Engineer: What is the target?

Analyst: UbiE, a ubiquinone/menaquinone biosynthesis C-methyltransferase from Methanobacteriaceae, possibly just one domain of it.

Engineer: Here is its sequence: MQDIPYPDNTFDLIYNSHVLEHVPDDIKAMNELYRVVKPYNGKIVIMVPILKEETLEKEEYNTPELRSKYYGQFDHLRAYGKDFSERLKSVGFNVEVVSKDNLINKDEIKKHGRINDEIYVCTKTE

And the starting binder, a 75-residue minibinder: QNKKILIFMVIKVKDDDDDDDDDESIDIPVAISSEGVEEFIEDLKERLKKKKLSESAQDQIDFALDVLRYFLERL

Structure prediction before any mutation:
Amino acid sequence: MQDIPYPDNTFDLIYNSHVLEHVPDDIKAMNELYRVVKPYNGKIVIMVPILKEETLEKEEYNTPELRSKYYGQFDHLRAYGKDFSERLKSVGFNVEVVSKDNLINKDEIKKHGRINDEIYVCTKTE
Amino acid sequence: QNKKILIFMVIKVKDDDDDDDDDESIDIPVAISSEGVEEFIEDLKERLKKKKLSESAQDQIDFALDVLRYFLERL
């Protein structure tokens, strides 16, 4: 997803779930999402595990064992923190953080148990 | 009605009996019309029935459908 094969301002809705933590250059990927989403009414819905207070990405954490220890999964290239919305804003998005409670019946949420609580809704004005 | 949707998901097909990291992840980069979302999810569920999905992977798919429905009603 660092090179999305679609024109600028193409999509009304982009659903991006548990992808960015696996992408080598997540900022480049976010810029591509920004490019292909329609301005104003177009929305990007993003979910990633939020595991830290601040995003952790260190070049020395480059083995499966170190990634499991510090990122929570052997194949994650970073562990996102509560600063994830600021990371999205840095590429130009307006960001609204939405909980599952606003979208889905709480009984369904309890049933699923393992689903992240935060959803990042991103828009652009240009 | 004729909304364009782009879907990216990584669904990890964790064989609890097999810790082989042999790319049992299912990458979904798909561009579809809004009318096709329900069929896409149902087709995805059918493809994955052949695999021994973890409960977590099933939950990701069900949750994805719920979220997509929510936002499609608002487009």

Where do they meet?

Analyst: The binder's first strand pairs with the target's backbone from Asp12 to Ser17. Its second helix covers a largely hydrophobic patch including target Leu13, Tyr15, Met47 and Leu103. Every structure and outcome here comes from computer prediction rather than measurement.

Engineer: The starting binder is our baseline. Its Lys4 touches target Phe11 and pairs with the backbone of Asp12 and Leu13, while its Leu68 rests on Tyr15. What would you expect from K4D+L68I?

Analyst: Weaker binding, likely. Asp4 loses that pairing, and Ile68 moves to target Leu13. Repulsion from target Asp12 may disturb the strand.

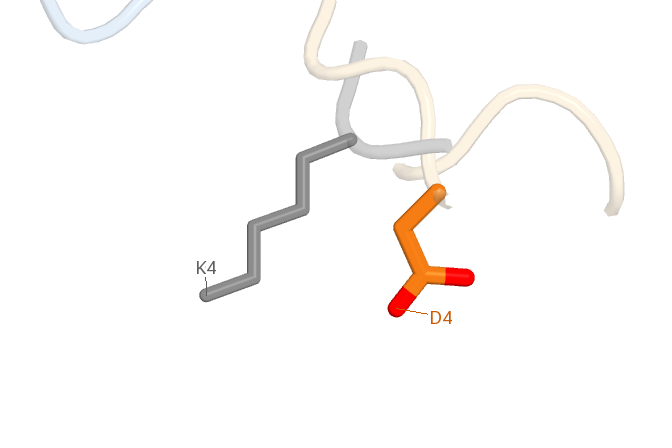
K4D, with the old binder overlaid on the new pose: old side chain gray, new orange, and no target residue (blue in close-ups) near enough to draw. In every panel, a dashed line is a polar contact in that particular model; the discussion ignores those that don't recur across predictions.

Engineer: Binder Ile5 touches target Leu13; binder Phe71 nestles among Leu13, Lys43, Val45, Leu103 and Val121. True or false: I5M+F71D strengthens binding.

Analyst: False; predicted binding weakens. Met5 keeps its contact, but Asp71 holds nothing steadily. A carboxylate probably suits that greasy pocket poorly.

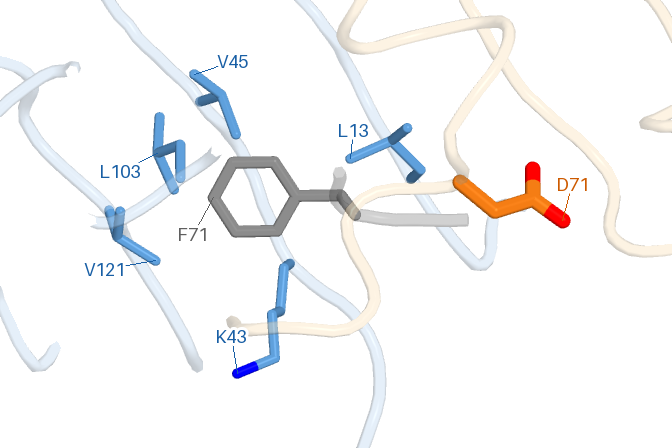
F71D with target Leu13, Val45, Leu103 and Val121.

Engineer: Binder Ile7 lies against target Tyr15, and binder Asp59 against His112. Would I7S+D59Q compromise the hold?

Analyst: Yes, likely. Ser7 only grazes Tyr15, while Gln59 stays against His112. Lost hydrophobic bulk or lost charge could be responsible.

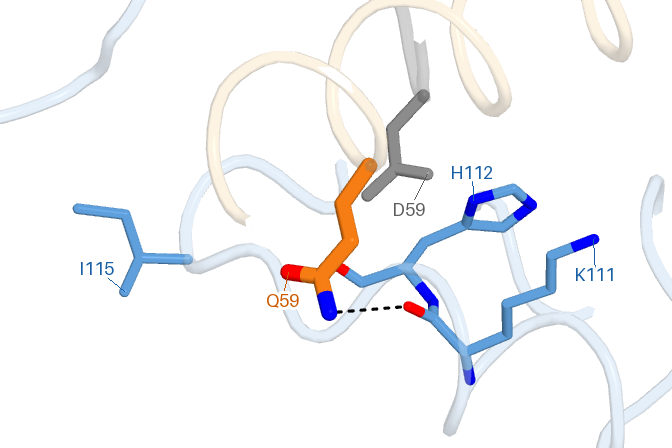
D59Q with target Lys111, His112 and Ile115.

Engineer: Binder Gln60 brushes target His18; binder Phe63 spans Met47, Lys100, Ile104, Ile115 and Ile119. What about Q60R+F63L?

Analyst: Expect roughly unchanged binding. Arg60 settles against His18, and Leu63 retains Met47 and Ile115. A smaller hydrophobe may suffice, or the changes may cancel.

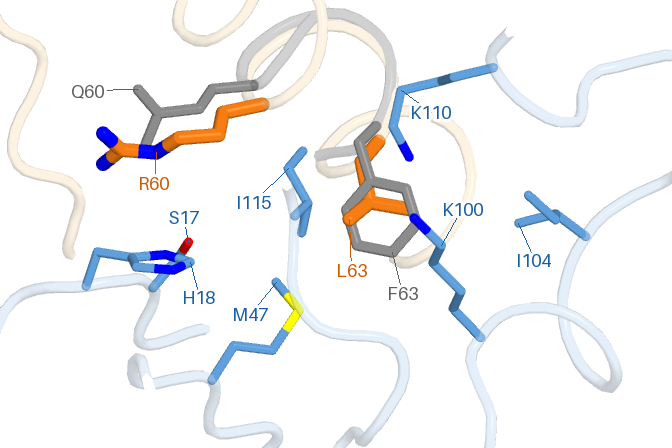
Q60R+F63L with target His18, Met47 and Ile115.

Engineer: Binder Ile5 touches target Leu13. Binder Phe8 contacts Met1, Ile4 and Asn16 while pairing with Tyr15 and Ser17; binder Asp23 has no steady partner. True or false: I5V+F8Q+D23L strengthens binding.

Analyst: True, predicted binding improves, making this the baseline. Val5 keeps Leu13, Gln8 keeps the pairing and hydrogen-bonds to Asn16, and Leu23 skims target Phe74. Matching amide with amide may help, though no mutation is isolated.

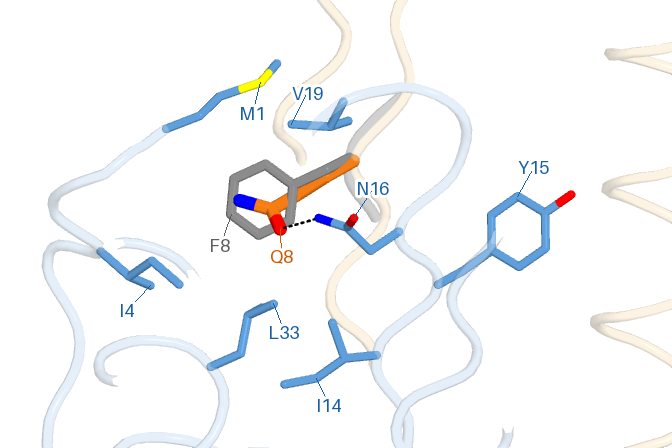
F8Q with target Met1, Ile4 and Asn16.

Engineer: Binder Lys4 still meets target Phe11, Asp12 and Leu13, and binder Leu68 meets Tyr15. Would K4N+L68F loosen the hold?

Analyst: Unlikely; it probably stays the same. Asn4 preserves the pairing and bonds to target Thr10's backbone. Phe68 reaches both Leu13 and Tyr15. Position 4 apparently needs no positive charge.

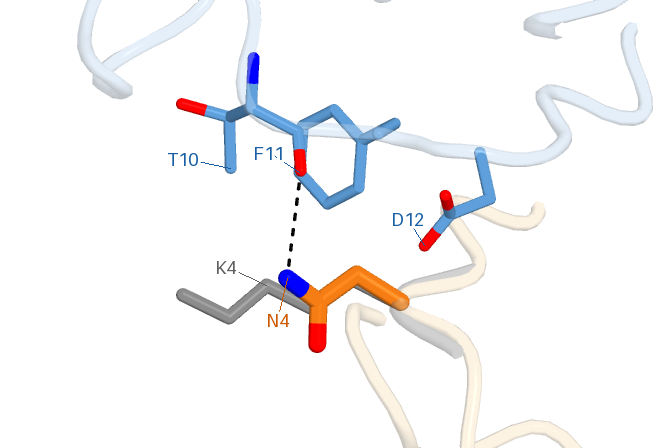
K4N with target Thr10, Phe11 and Asp12.

Engineer: Binder Val10 pairs with target Ser17 and touches Met1, His18, Val19 and His22. Binder Asp66 contacts Ile104, near the like-charged Glu108. What would V10M+D66I do?

Analyst: Expect little change. Met10 keeps only Ser17 and His22, and Ile66 stays against Ile104. Relieved repulsion might offset lost packing.

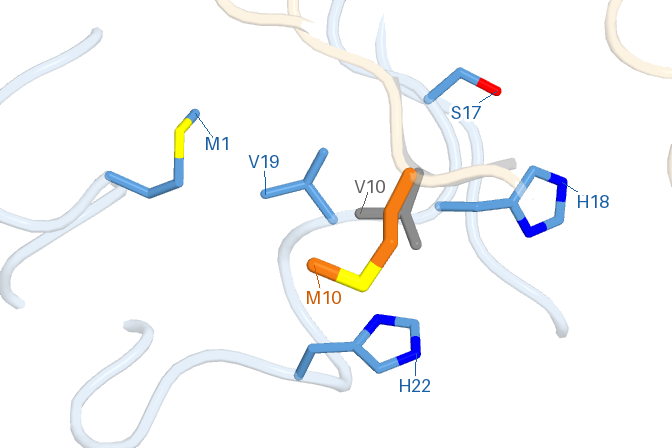
V10M with target Ser17, Val19 and His22.

Engineer: Binder Ile7 now just grazes target Tyr15, and binder Ile28 grazes Met1. Binder Gln8 bonds with Tyr15, Asn16 and Ser17. True or false: I7K+Q8I+I28V strengthens binding.

Analyst: False; predicted binding is far weaker. The pose shifts: Lys7 pairs with target Asp12, Ile8 lands on Leu13, and Val28 has no steady contact. The strand slips out of register, perhaps because lysine resists burial near Tyr15.

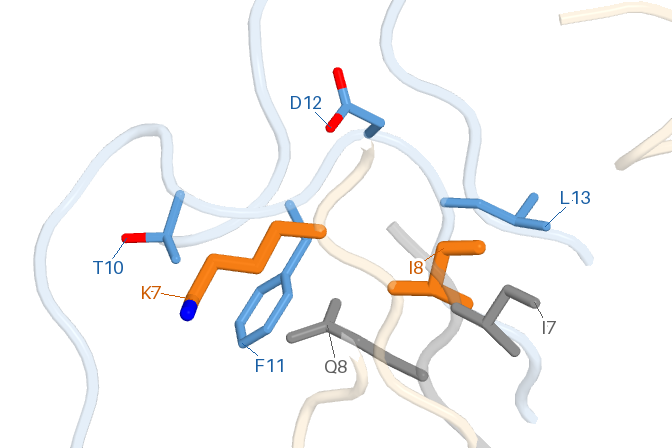
I7K+Q8I, with the old binder overlaid on the new pose, beside target Phe11, Asp12 and Leu13.

Engineer: Binder Met9 leans on target Tyr15, and binder Ile28 skims Met1. Would M9K+I28M compromise the hold?

Analyst: Probably, yes. Lys9 leaves Tyr15 to hydrogen-bond with target Ser17, and Met28 finds no steady partner. That bond may not repay the lost cover on the ring.

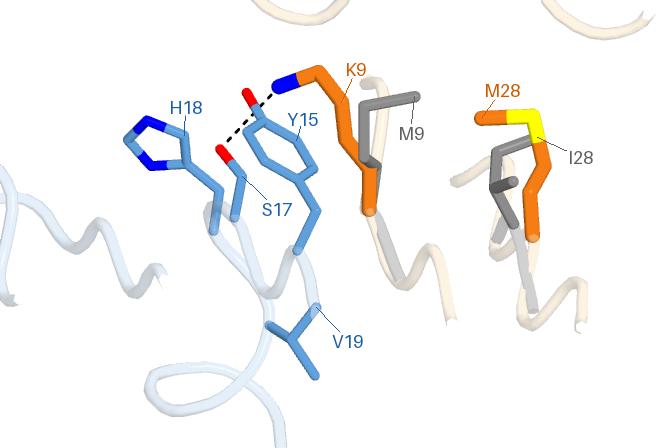
M9K+I28M with target Tyr15 and Ser17.

Engineer: Binder Phe63 contacts target Met47, Lys100, Ile104 and Ile119, and binder Phe71 fills the pocket around Val45. Your expectation for F63Y+F71M?

Analyst: About the same predicted binding. Tyr63 keeps those neighbors, and Met71 retains Leu13, Lys43 and Val45. Unlike aspartate, methionine presumably keeps the pocket adequately covered.

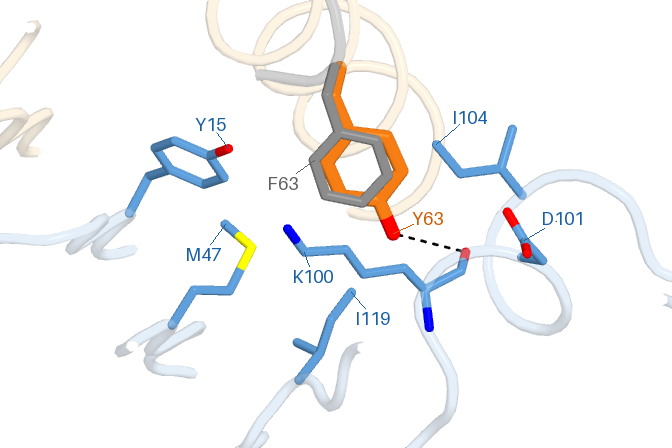
F63Y with target Met47, Lys100, Ile104 and Ile119.

Engineer: Binder Lys4 pairs with target Asp12 and Leu13 beside Phe11; binder Ile28 brushes Met1. True or false: K4R+I28Y strengthens binding.

Analyst: False; modelled binding is essentially unchanged. Arg4 keeps those contacts and adds target Thr10, while Tyr28 makes no lasting contact. Position 4 seems to contribute mainly through its backbone.

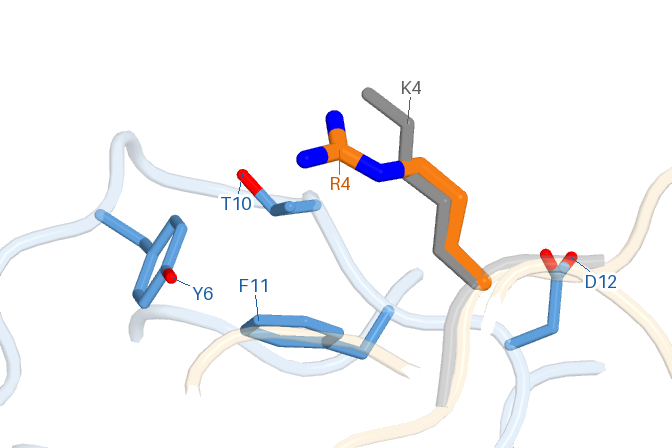
K4R with target Thr10, Phe11 and Asp12.

Engineer: Binder Phe63 and Phe71 occupy the target's pockets around Met47 and Val45. Would F63V+F71L weaken the hold?

Analyst: Unlikely; it is predicted to stay similar. Val63 keeps Met47 and Lys100, and Leu71 keeps Leu13 and Val45. Hydrophobic character appears to matter more than a ring.

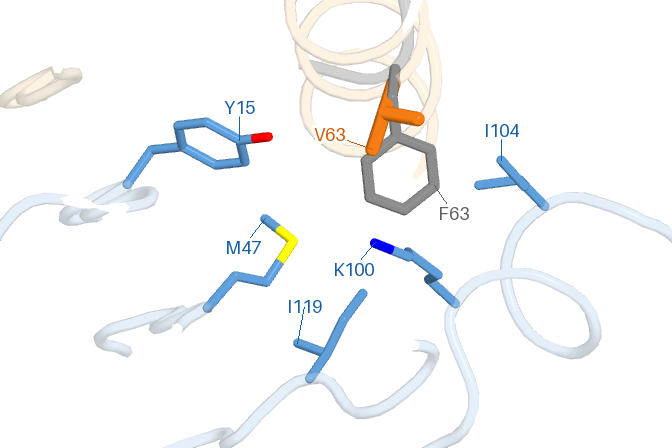
F63V with target Met47, Lys100 and Ile104.

Engineer: Binder Lys12 hydrogen-bonds to target His22 and Gln73 and forms a salt bridge with Asp75. Binder Leu68 touches Tyr15, and binder Leu75 touches Asp12. What about K12D+L68W+L75N?

Analyst: Expect weaker binding. Binder Asp12 keeps Gln73 but faces target Asp75's like charge. Trp68 and Asn75 merely brush target Leu13 and Lys43, respectively. Both repulsion and lost packing could contribute.

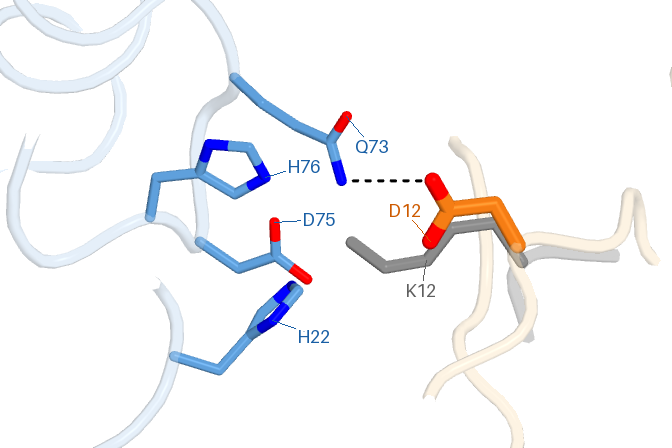
K12D with target His22, Gln73 and Asp75.

Engineer: Binder Lys3, Val5 and Leu68 touch target Asp12, Leu13 and Tyr15, respectively. True or false: K3I+V5W+L68Y strengthens binding.

Analyst: False; computed binding declines. Ile3 stays put, Trp5 spreads across target Leu13, Ile14 and Tyr15, and Tyr68 only skims Leu13. Binder Leu72 and Leu75 lose their contacts, suggesting that the added bulk displaces the helix.

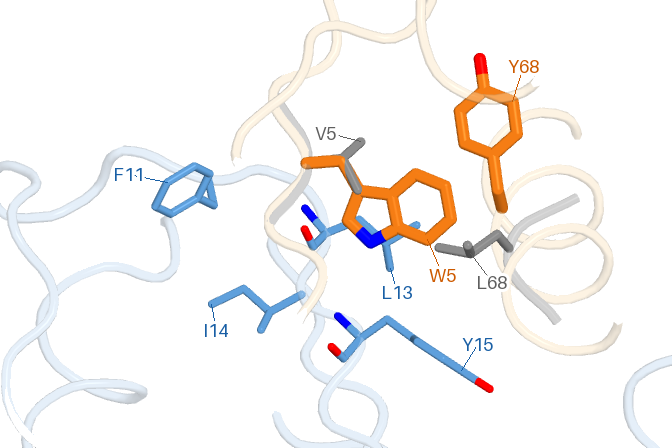
V5W+L68Y with target Leu13, Ile14 and Tyr15.

Engineer: Binder Glu39, in the first helix, has no steady target contact; binder Ala64 sits against target Tyr15. Would E39K+A64D compromise the hold?

Analyst: Unlikely; it would probably tighten, so this becomes the baseline. Asp64 stays against Tyr15 and hydrogen-bonds to it and to target Ser17, while Lys39 remains unengaged. Those bonds plausibly anchor the helix, though neither mutation appears alone.

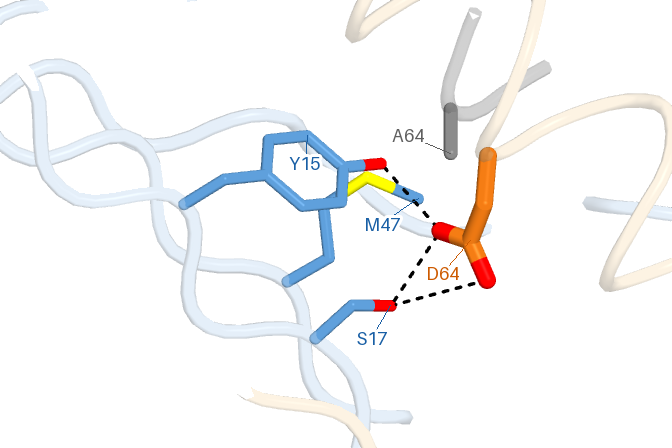
A64D with target Tyr15, Ser17 and Met47.

Engineer: Binder Lys12 bonds to target Gln73 and Asp75, binder Asp59 now forms a salt bridge with Arg114, and binder Asp62 grazes His112. What would you expect from K12A+D59L+D62E?

Analyst: Much weaker predicted binding. Ala12 and Glu62 have no steady partners, and Leu59 just brushes target Lys111 and His112. Losing the salt bridges is the likely cause.

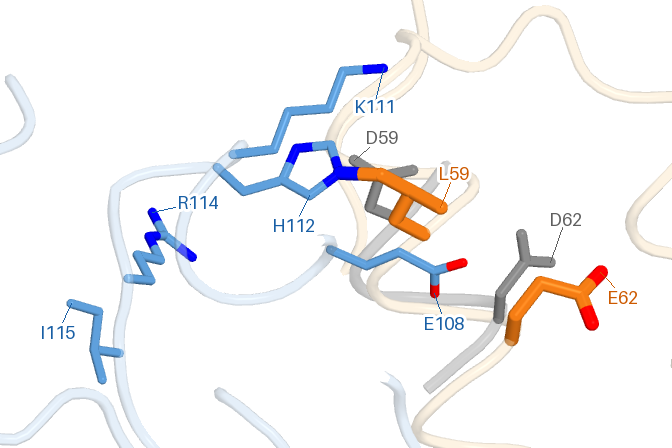
D59L+D62E with target Lys111, His112 and Arg114.

Engineer: Which design comes out best?

Analyst: The one carrying I5V+F8Q+D23L+E39K+A64D, with a confidently modelled interface and far better predicted binding than the start: QNKKVLIQMVIKVKDDDDDDDDLESIDIPVAISSEGVEKFIEDLKERLKKKKLSESAQDQIDFDLDVLRYFLERL

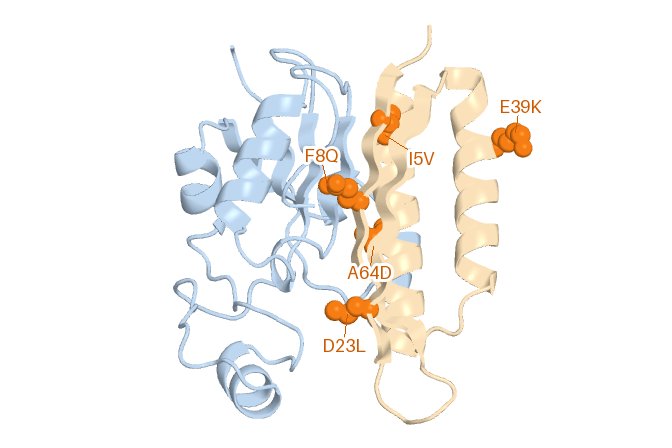
The final complex, with target pale blue, binder pale orange and changed side chains as orange spheres.

Engineer: So what does this target want from a binder?

Analyst: The predictions favor a strand held in register by binder positions 4, 6, 8 and 10. They favor modest hydrophobes at 5, 7 and 9, and leucine or phenylalanine at 68, covering target Leu13 and Tyr15. Binder positions 63 and 71 need hydrophobic character but accept several sizes.

Around that core, they favor complementary polar groups: binder Gln8 for target Asn16, Asp64 for Tyr15 and Ser17, Lys12 for Asp75, and Asp59 for Arg114. They disfavor aspartate at binder positions 4, 12 or 71, lysine at 7 or 9, tryptophan at 5, and tryptophan or tyrosine at 68. Because every mutant combines mutations, each single-position preference remains an inference.